Student: What surface does this binder cover?

Tutor: A largely helical face of the target, a Ska2 N-terminal domain-containing protein from Cotesia. Every structure and binding verdict here is computed, not measured.

Student: The target sequence is: MEKAFSNLEESLKNTDDKIESITWRLESFEKEFPSGENQDSVMELIQTVSEITEDYLNLRKEMQEVQQIQKELTDSLKSKVSHVQKQYMMLKERVIQSQAYKDSKERK

The 71-residue starting minibinder is: SKEELRRLIRAARRARRGGPEALRKVVKKALPYISRVIEEEEEEDEEEMDLIEALLRVLGRALRSHARSLS

Modelled complex:
């Protein structure tokens, strides 16, 4: 449980960092190369798109991992809640039986 | 949003034949749109993520094709 929370926090931080990196690359692109049809301009566009593509693929992997961790935590919590509910119902039944025994004994 | 991504993919495929300026216009429109979708999307739609990946790949192929024709 504690390791899963730590992994989730790290994955969320990595996701935020990737988004910031993509945003920074877009801002740099708009400042530097709005013009030009020469070879250098095209090569820079290729590099930018390639870097964004790789970052996006890594972001998808990290988001899938976050979803899996969240599912595992949710399933664990549901199991624990179910267990506590069963224990409560068992204790409640024992109290009812104990009171019924006392009532039966007092009738005499 | 998915429809806009599909339009951008079609535009990128057309721009491959339209020369560097047409392709540059599509890249200039597509990349900021992708950034907004990534930043705003909290719950992941698998189809939307697939469309973003497809758009990036089509743009990359189109750019590399033009670079080869220049060399």
């Amino acid at each position: 449980m504690e390791k899963a929370f730590s992994n989730l926090e790290e994955s969320l931080k990595n996701t935020d960092d990737k988004i910031e990196s993509i945003t920074w690359r877009l801002e740099s692109f708009e400042k530097e190369f709005p013009s030009g049809e020469n070879q250098d301009s095209v090569m820079e566009l290729i590099q930018t798109v390639s870097e964004i593509t790789e970052d996006y693929l890594n972001l998808r992997k990290e988001m899938q991992e976050v979803q899996q961790i969240q599912k595992e935590l949710t399933d664990s919590l549901k199991s624990k809640v179910s267990h506590v509910q069963k224990q409560y119902m068992m204790l409640k039944e024992r109290v009812i039986q104990s009171q019924a025994y006392k009532d039966s004994k007092e009738r005499k | 949003s998915k429809e806009e991504l599909r339009r951008l993919i079609r535009a990128a495929r057309r721009a491959r034949r339209g020369g560097p300026e047409a392709l540059r216009k599509v890249v200039k429109k597509a990349l900021p749109y992708i950034s907004r979708v990534i930043e705003e999307e909290e719950e992941e739609d698998e189809e939307e993520m697939d469309l973003i990946e497809a758009l990036l790949r089509v743009l990359g192929r189109a750019l590399r094709s033009h670079a080869r024709s220049l060399s």

The first step is S35R+G60L, in binder helices 2 and 3. Is that a predicted improvement or a regression?

Tutor: The start has no reliable pose, so neither old residue has definable contacts. The prediction is a large improvement, making this the running best. Binder Arg35 lies against target Thr23, Leu26 and Glu27 and forms a salt bridge with Glu30. Binder Leu60 meets target Ile46, Val49 and Ser50. Charge pairing and nonpolar burial probably help, though their shares are unknown.

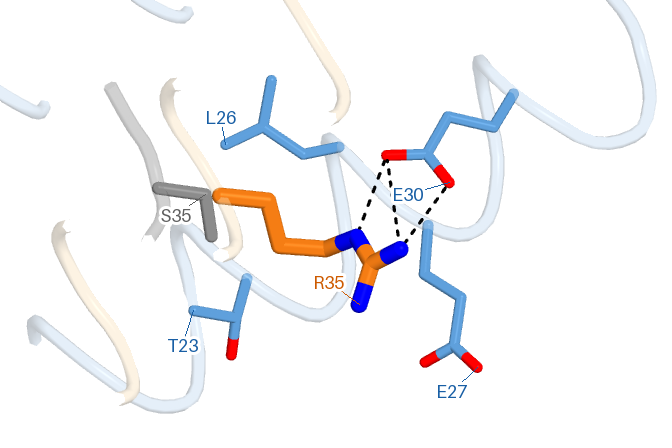
S35R beside target Thr23, Leu26, Glu27 and Glu30, with the old side chain gray, the new orange and target residues blue. Here and below, any dashes link polar atoms that lie close in one sampled model; the text follows the consensus of the predictions, so the two can differ.

Student: Is the binder improved by L31K+E46L?

Tutor: Binder Leu31 touches target Leu26, Phe29 and Ile52, while binder Glu46 pairs with target Arg60. It appears not: predicted binding worsens greatly, with no dependable pose. Putting charge among nonpolar groups and removing a salt bridge could both cost.

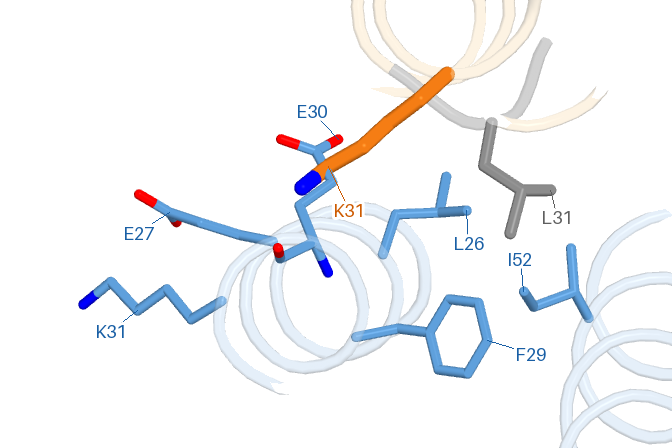
L31K near target Leu26, Phe29 and Ile52.

Student: Is L56Q+L70S expected to bind less well than the running best?

Tutor: Binder Leu56 rests on target Ile52, Thr53 and Tyr56, and binder Leu70 on target Val42. Yes, much weaker binding is predicted, and the pose becomes uncertain. Polar replacements presumably cover these patches poorly.

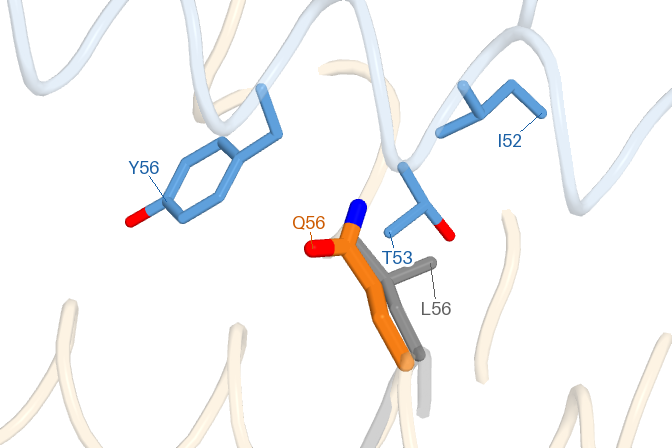
L56Q with target Ile52, Thr53 and Tyr56.

Student: Does L63E+S71E favor or disfavor complex formation?

Tutor: Binder Leu63 sits against target Leu45, Ile46 and Val49; the terminal Ser71 only grazes target Gln39. Formation is strongly disfavored in the prediction, and no clear pose emerges. Burying glutamate in that greasy patch is the likelier problem.

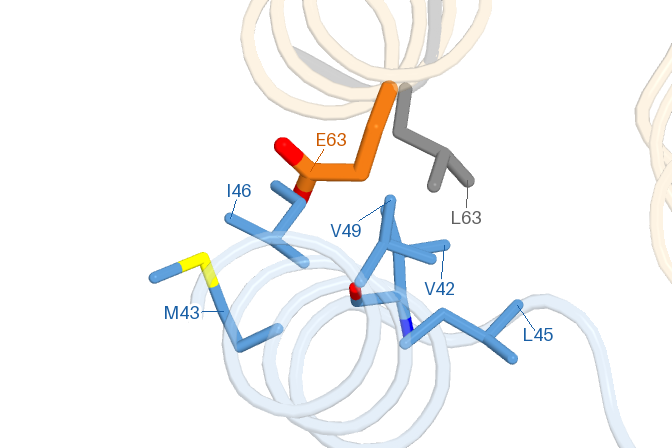
L63E near target Leu45, Ile46 and Val49.

Student: Is R24I+V27Y+L70R an improvement or a regression?

Tutor: Binder Arg24 and Val27 both touch target Phe33, Arg24 also hydrogen-bonds to the target's Gly36 backbone, and binder Leu70 covers target Val42. A large predicted regression, without a trustworthy pose. Lost bonding, crowding or misplaced charge could each be responsible.

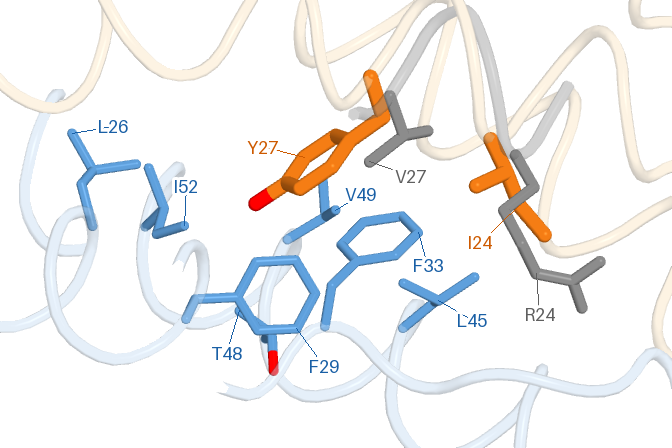
R24I and V27Y near target Phe29, Phe33 and Leu45.

Student: Does R24K+E53M improve the binder?

Tutor: Binder Arg24 has those same contacts; binder Glu53 touches target Tyr56 and Leu57 and pairs with Arg60. Apparently not: predicted binding worsens. The pose shifts, bringing binder Lys24 to target Leu57 and binder Met53 to target Phe33. Losing the salt bridge may loosen the original register.

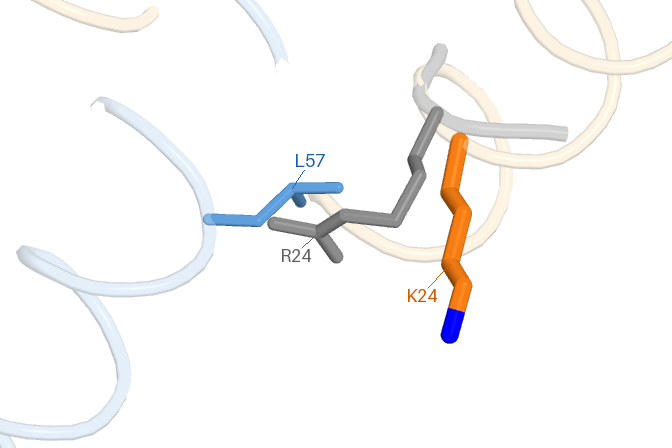
R24K with target Leu57.

Student: Is P32S+I38L expected to bind less well?

Tutor: Binder Pro32 touches target Glu30, and binder Ile38 touches target Ile19, Thr23 and Tyr56. No, better binding is predicted, so this becomes the running best. Binder Ser32 hydrogen-bonds to target Glu30, and Leu38 settles on target Ile22. The new bond may help, as may relieving helix 2 of a proline.

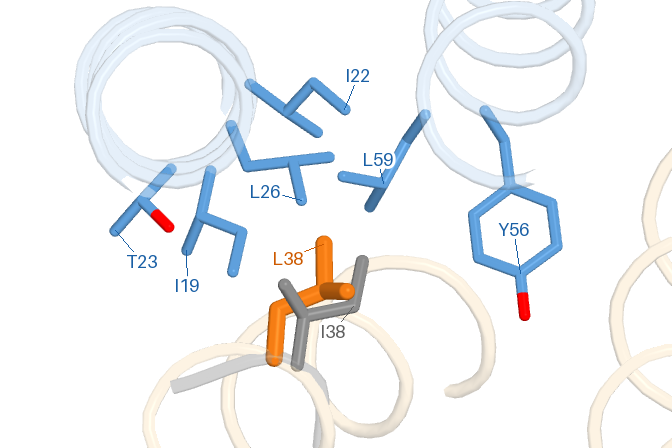
I38L among target Ile19, Ile22, Thr23 and Tyr56.

Student: Is the complex favored by R24K+E43Y?

Tutor: Binder Arg24 now hydrogen-bonds to the backbone of target Phe33 and Pro34; Glu43, in a binder loop, has no lasting partner. Predicted formation is essentially unaffected, so neither change is kept. Binder Tyr43 reaches target Ile19 and Met63, and Lys24 bonds to target Gly36 and Ser41, but binder Val27 leaves target Phe33. Gains and losses may cancel.

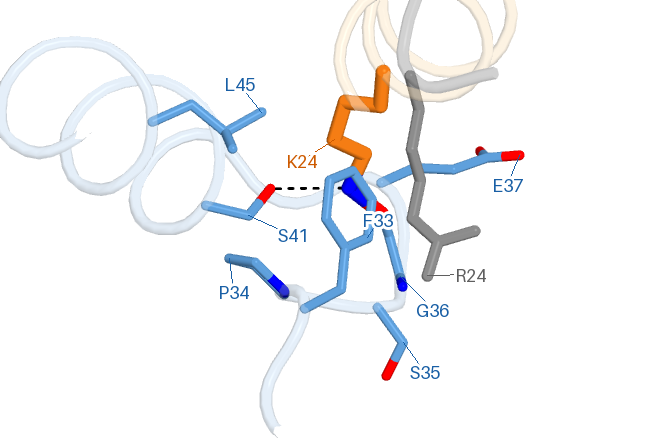
R24K near target Phe33, Pro34, Gly36 and Ser41.

Student: Is L56Q+L70T a gain or a loss?

Tutor: Binder Leu56 still covers target Ile52, Thr53 and Tyr56, and Leu70 touches target Asn38 and Val42. A large predicted loss. Binder Gln56 keeps only target Thr53, with a hydrogen bond, and Thr70 merely brushes target Glu37. That bond seems a poor substitute for nonpolar packing.

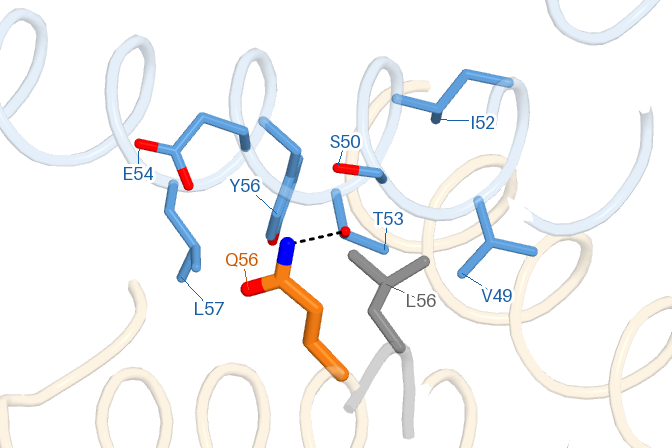
L56Q beside target Ile52, Thr53 and Tyr56.

Student: Is the binder improved by E46D+L63F?

Tutor: Binder Glu46 pairs with target Arg60, and Leu63 fits against target Leu45, Ile46 and Val49. It appears not: predicted binding drops sharply, leaving no settled pose. Aspartate may fall short, or phenylalanine may be too bulky.

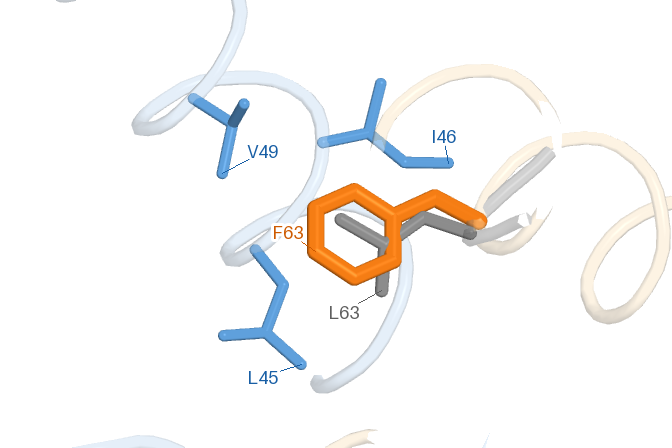
L63F with target Leu45, Ile46 and Val49.

Student: Is weaker binding predicted for L38K+L63S?

Tutor: Binder Leu38 touches target Ile22, and Leu63 holds the patch at target Leu45, Ile46 and Val49. Yes, far weaker binding is predicted, with no convincing pose. Both changes probably sacrifice nonpolar burial.

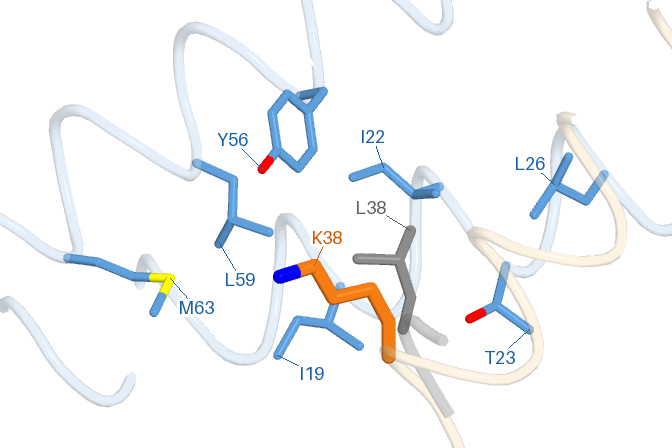
L38K near target Ile19, Ile22 and Leu26.

Student: Does E43Y+M49Q+H66A favor or disfavor the complex?

Tutor: Binder Glu43 lacks a steady contact, Met49 lies on target Arg60 and Met63, and His66 touches target Val42 and bonds to the Gly36 backbone. The prediction favors it, giving a new running best. Binder Tyr43 nestles among target Leu12, Thr15, Ile19, Met63 and Val66 and hydrogen-bonds to Asp16. Binder Gln49 adds a hydrogen bond to target Arg60, while Ala66 hardly reaches the target. Tyrosine's broad contact may contribute, but it brought no net gain alongside R24K. Binder Glu46 loses its salt bridge, so that seems dispensable.

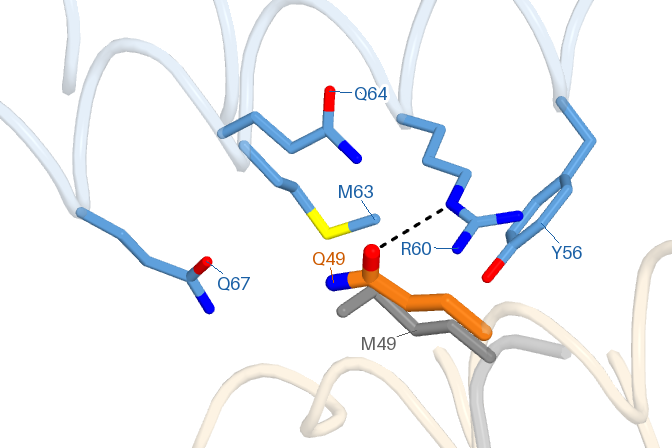
M49Q near target Tyr56, Arg60 and Met63.

Student: Is K28L+Q49Y an improvement or a regression?

Tutor: Binder Lys28 touches target Phe33; Gln49 bonds to target Arg60 and touches Met63. A large predicted regression. Binder Leu28 meets target Glu30 and Phe33, and Tyr49 keeps the packing but not the Arg60 bond. Binder Tyr43 loses target Ile19, and binder Glu41 nears the like-charged target Asp16, suggesting a disturbed fit.

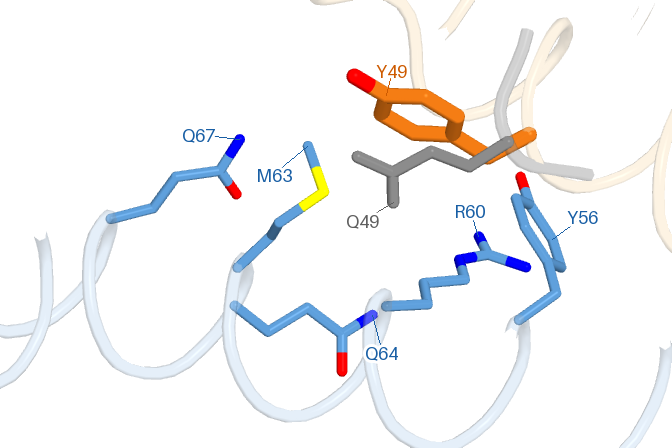
Q49Y beside target Tyr56, Arg60 and Met63.

Student: Does Q49M+R64W improve the binder?

Tutor: Binder Gln49 has the contacts just described, and Arg64 touches target Ile46. Apparently not: predicted binding barely moves, so the running best stands. Binder Met49 packs against target Tyr56, Arg60 and Met63, and Trp64 adds target Met43. Extra packing and the restored salt bridge from binder Glu46 may offset the lost Arg60 hydrogen bond.

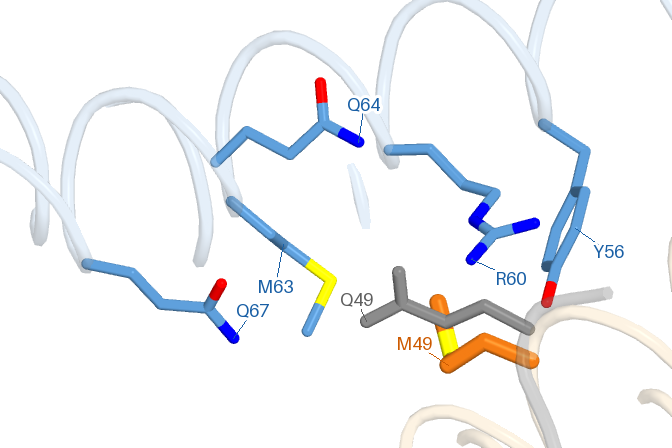
Q49M with target Tyr56, Arg60 and Met63.

Student: Is K28L+L56W+R57M predicted to bind less well?

Tutor: Binder Lys28 touches target Phe33, Leu56 covers target Ile52, Thr53 and Tyr56, and Arg57 skims target Leu57. Yes, much weaker binding is expected. Binder Leu28 keeps target Phe33, Trp56 trades target Tyr56 for Val49, and Met57 scarcely touches target Thr53. Tryptophan may pry the helices apart, though K28L also figured in an earlier loss.

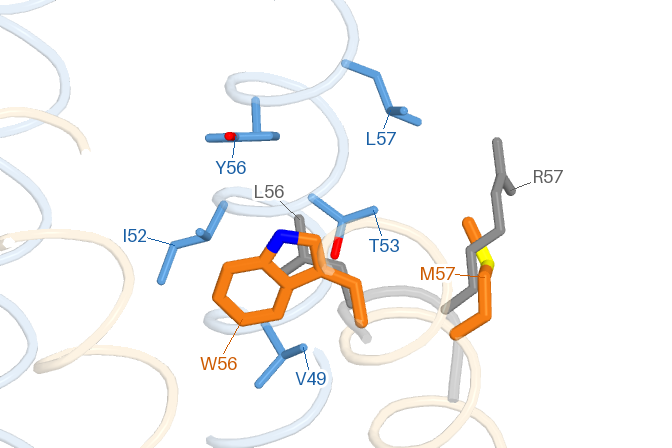
L56W and R57M near target Val49, Ile52, Thr53, Tyr56 and Leu57.

Student: Is complex formation favored by L31P+L56M?

Tutor: Binder Leu31 touches target Leu26, and Leu56 has its usual partners. It is heavily disfavored in the prediction, with no reliable pose. Proline probably disrupts helix 2, so methionine's own effect is unclear.

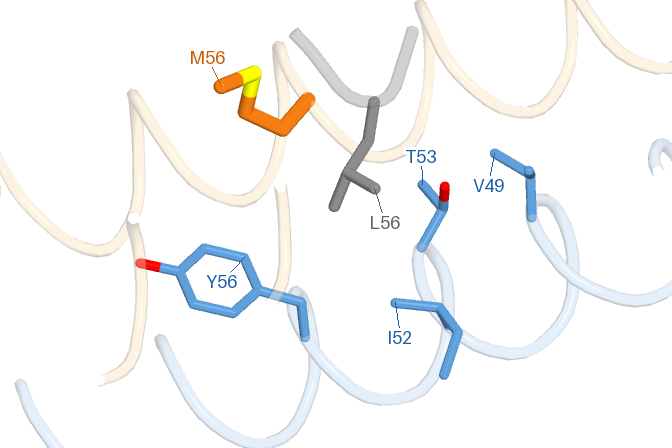
L56M with target Val49, Ile52, Thr53 and Tyr56.

Student: Is P20V+R24K an improvement or a regression?

Tutor: Binder Pro20 touches target Glu37, and Arg24 touches target Phe33 and Leu45. A predicted regression. Binder Val20 adds target Val42 and a backbone bond to Glu37, while Lys24 and Lys28 leave target Phe33 to pair with Glu30. These contacts don't clearly explain the decline.

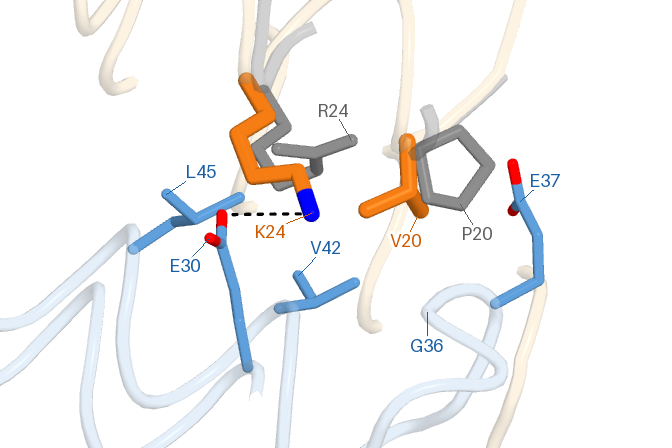
P20V and R24K near target Glu30, Glu37, Val42 and Leu45.

Student: Which design is best overall?

Tutor: The one carrying P32S+S35R+I38L+E43Y+M49Q+G60L+H66A, predicted to bind far better than the start, with a confident interface: SKEELRRLIRAARRARRGGPEALRKVVKKALSYIRRVLEEEEYEDEEEQDLIEALLRVLLRALRSAARSLS

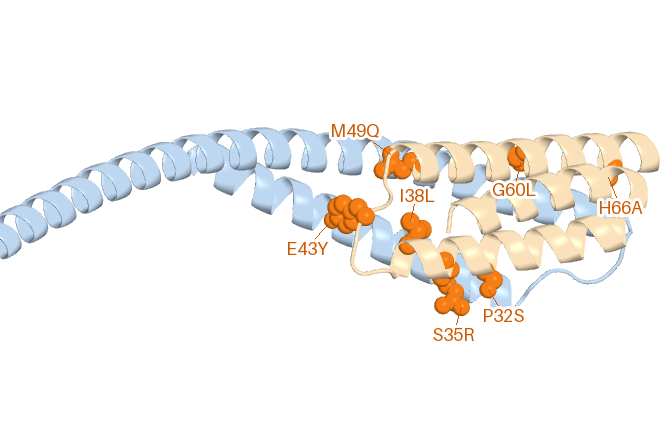
The final complex, with the target pale blue, the binder pale orange and side chains differing from the start as orange spheres.

Student: What does this target want from a binder?

Tutor: The predictions favor leucines at binder positions 56, 60 and 63, along the target stripe from Leu45 to Tyr56, and at 31 and 38, against target Leu26 and Ile22. Around that core, they favor binder Arg35 pairing with target Glu30, Asp50 and Glu53 pairing with target Arg60, and Arg24, Val27 and Lys28 on target Phe33. Binder Tyr43 suits the patch near target Ile19, and position 49 accommodates glutamine or methionine.

They disfavor replacing the core leucines with charged, polar or aromatic residues, putting proline within helix 2, and making binder Leu70 polar. Since changes always come in groups, each single-position preference remains an inference.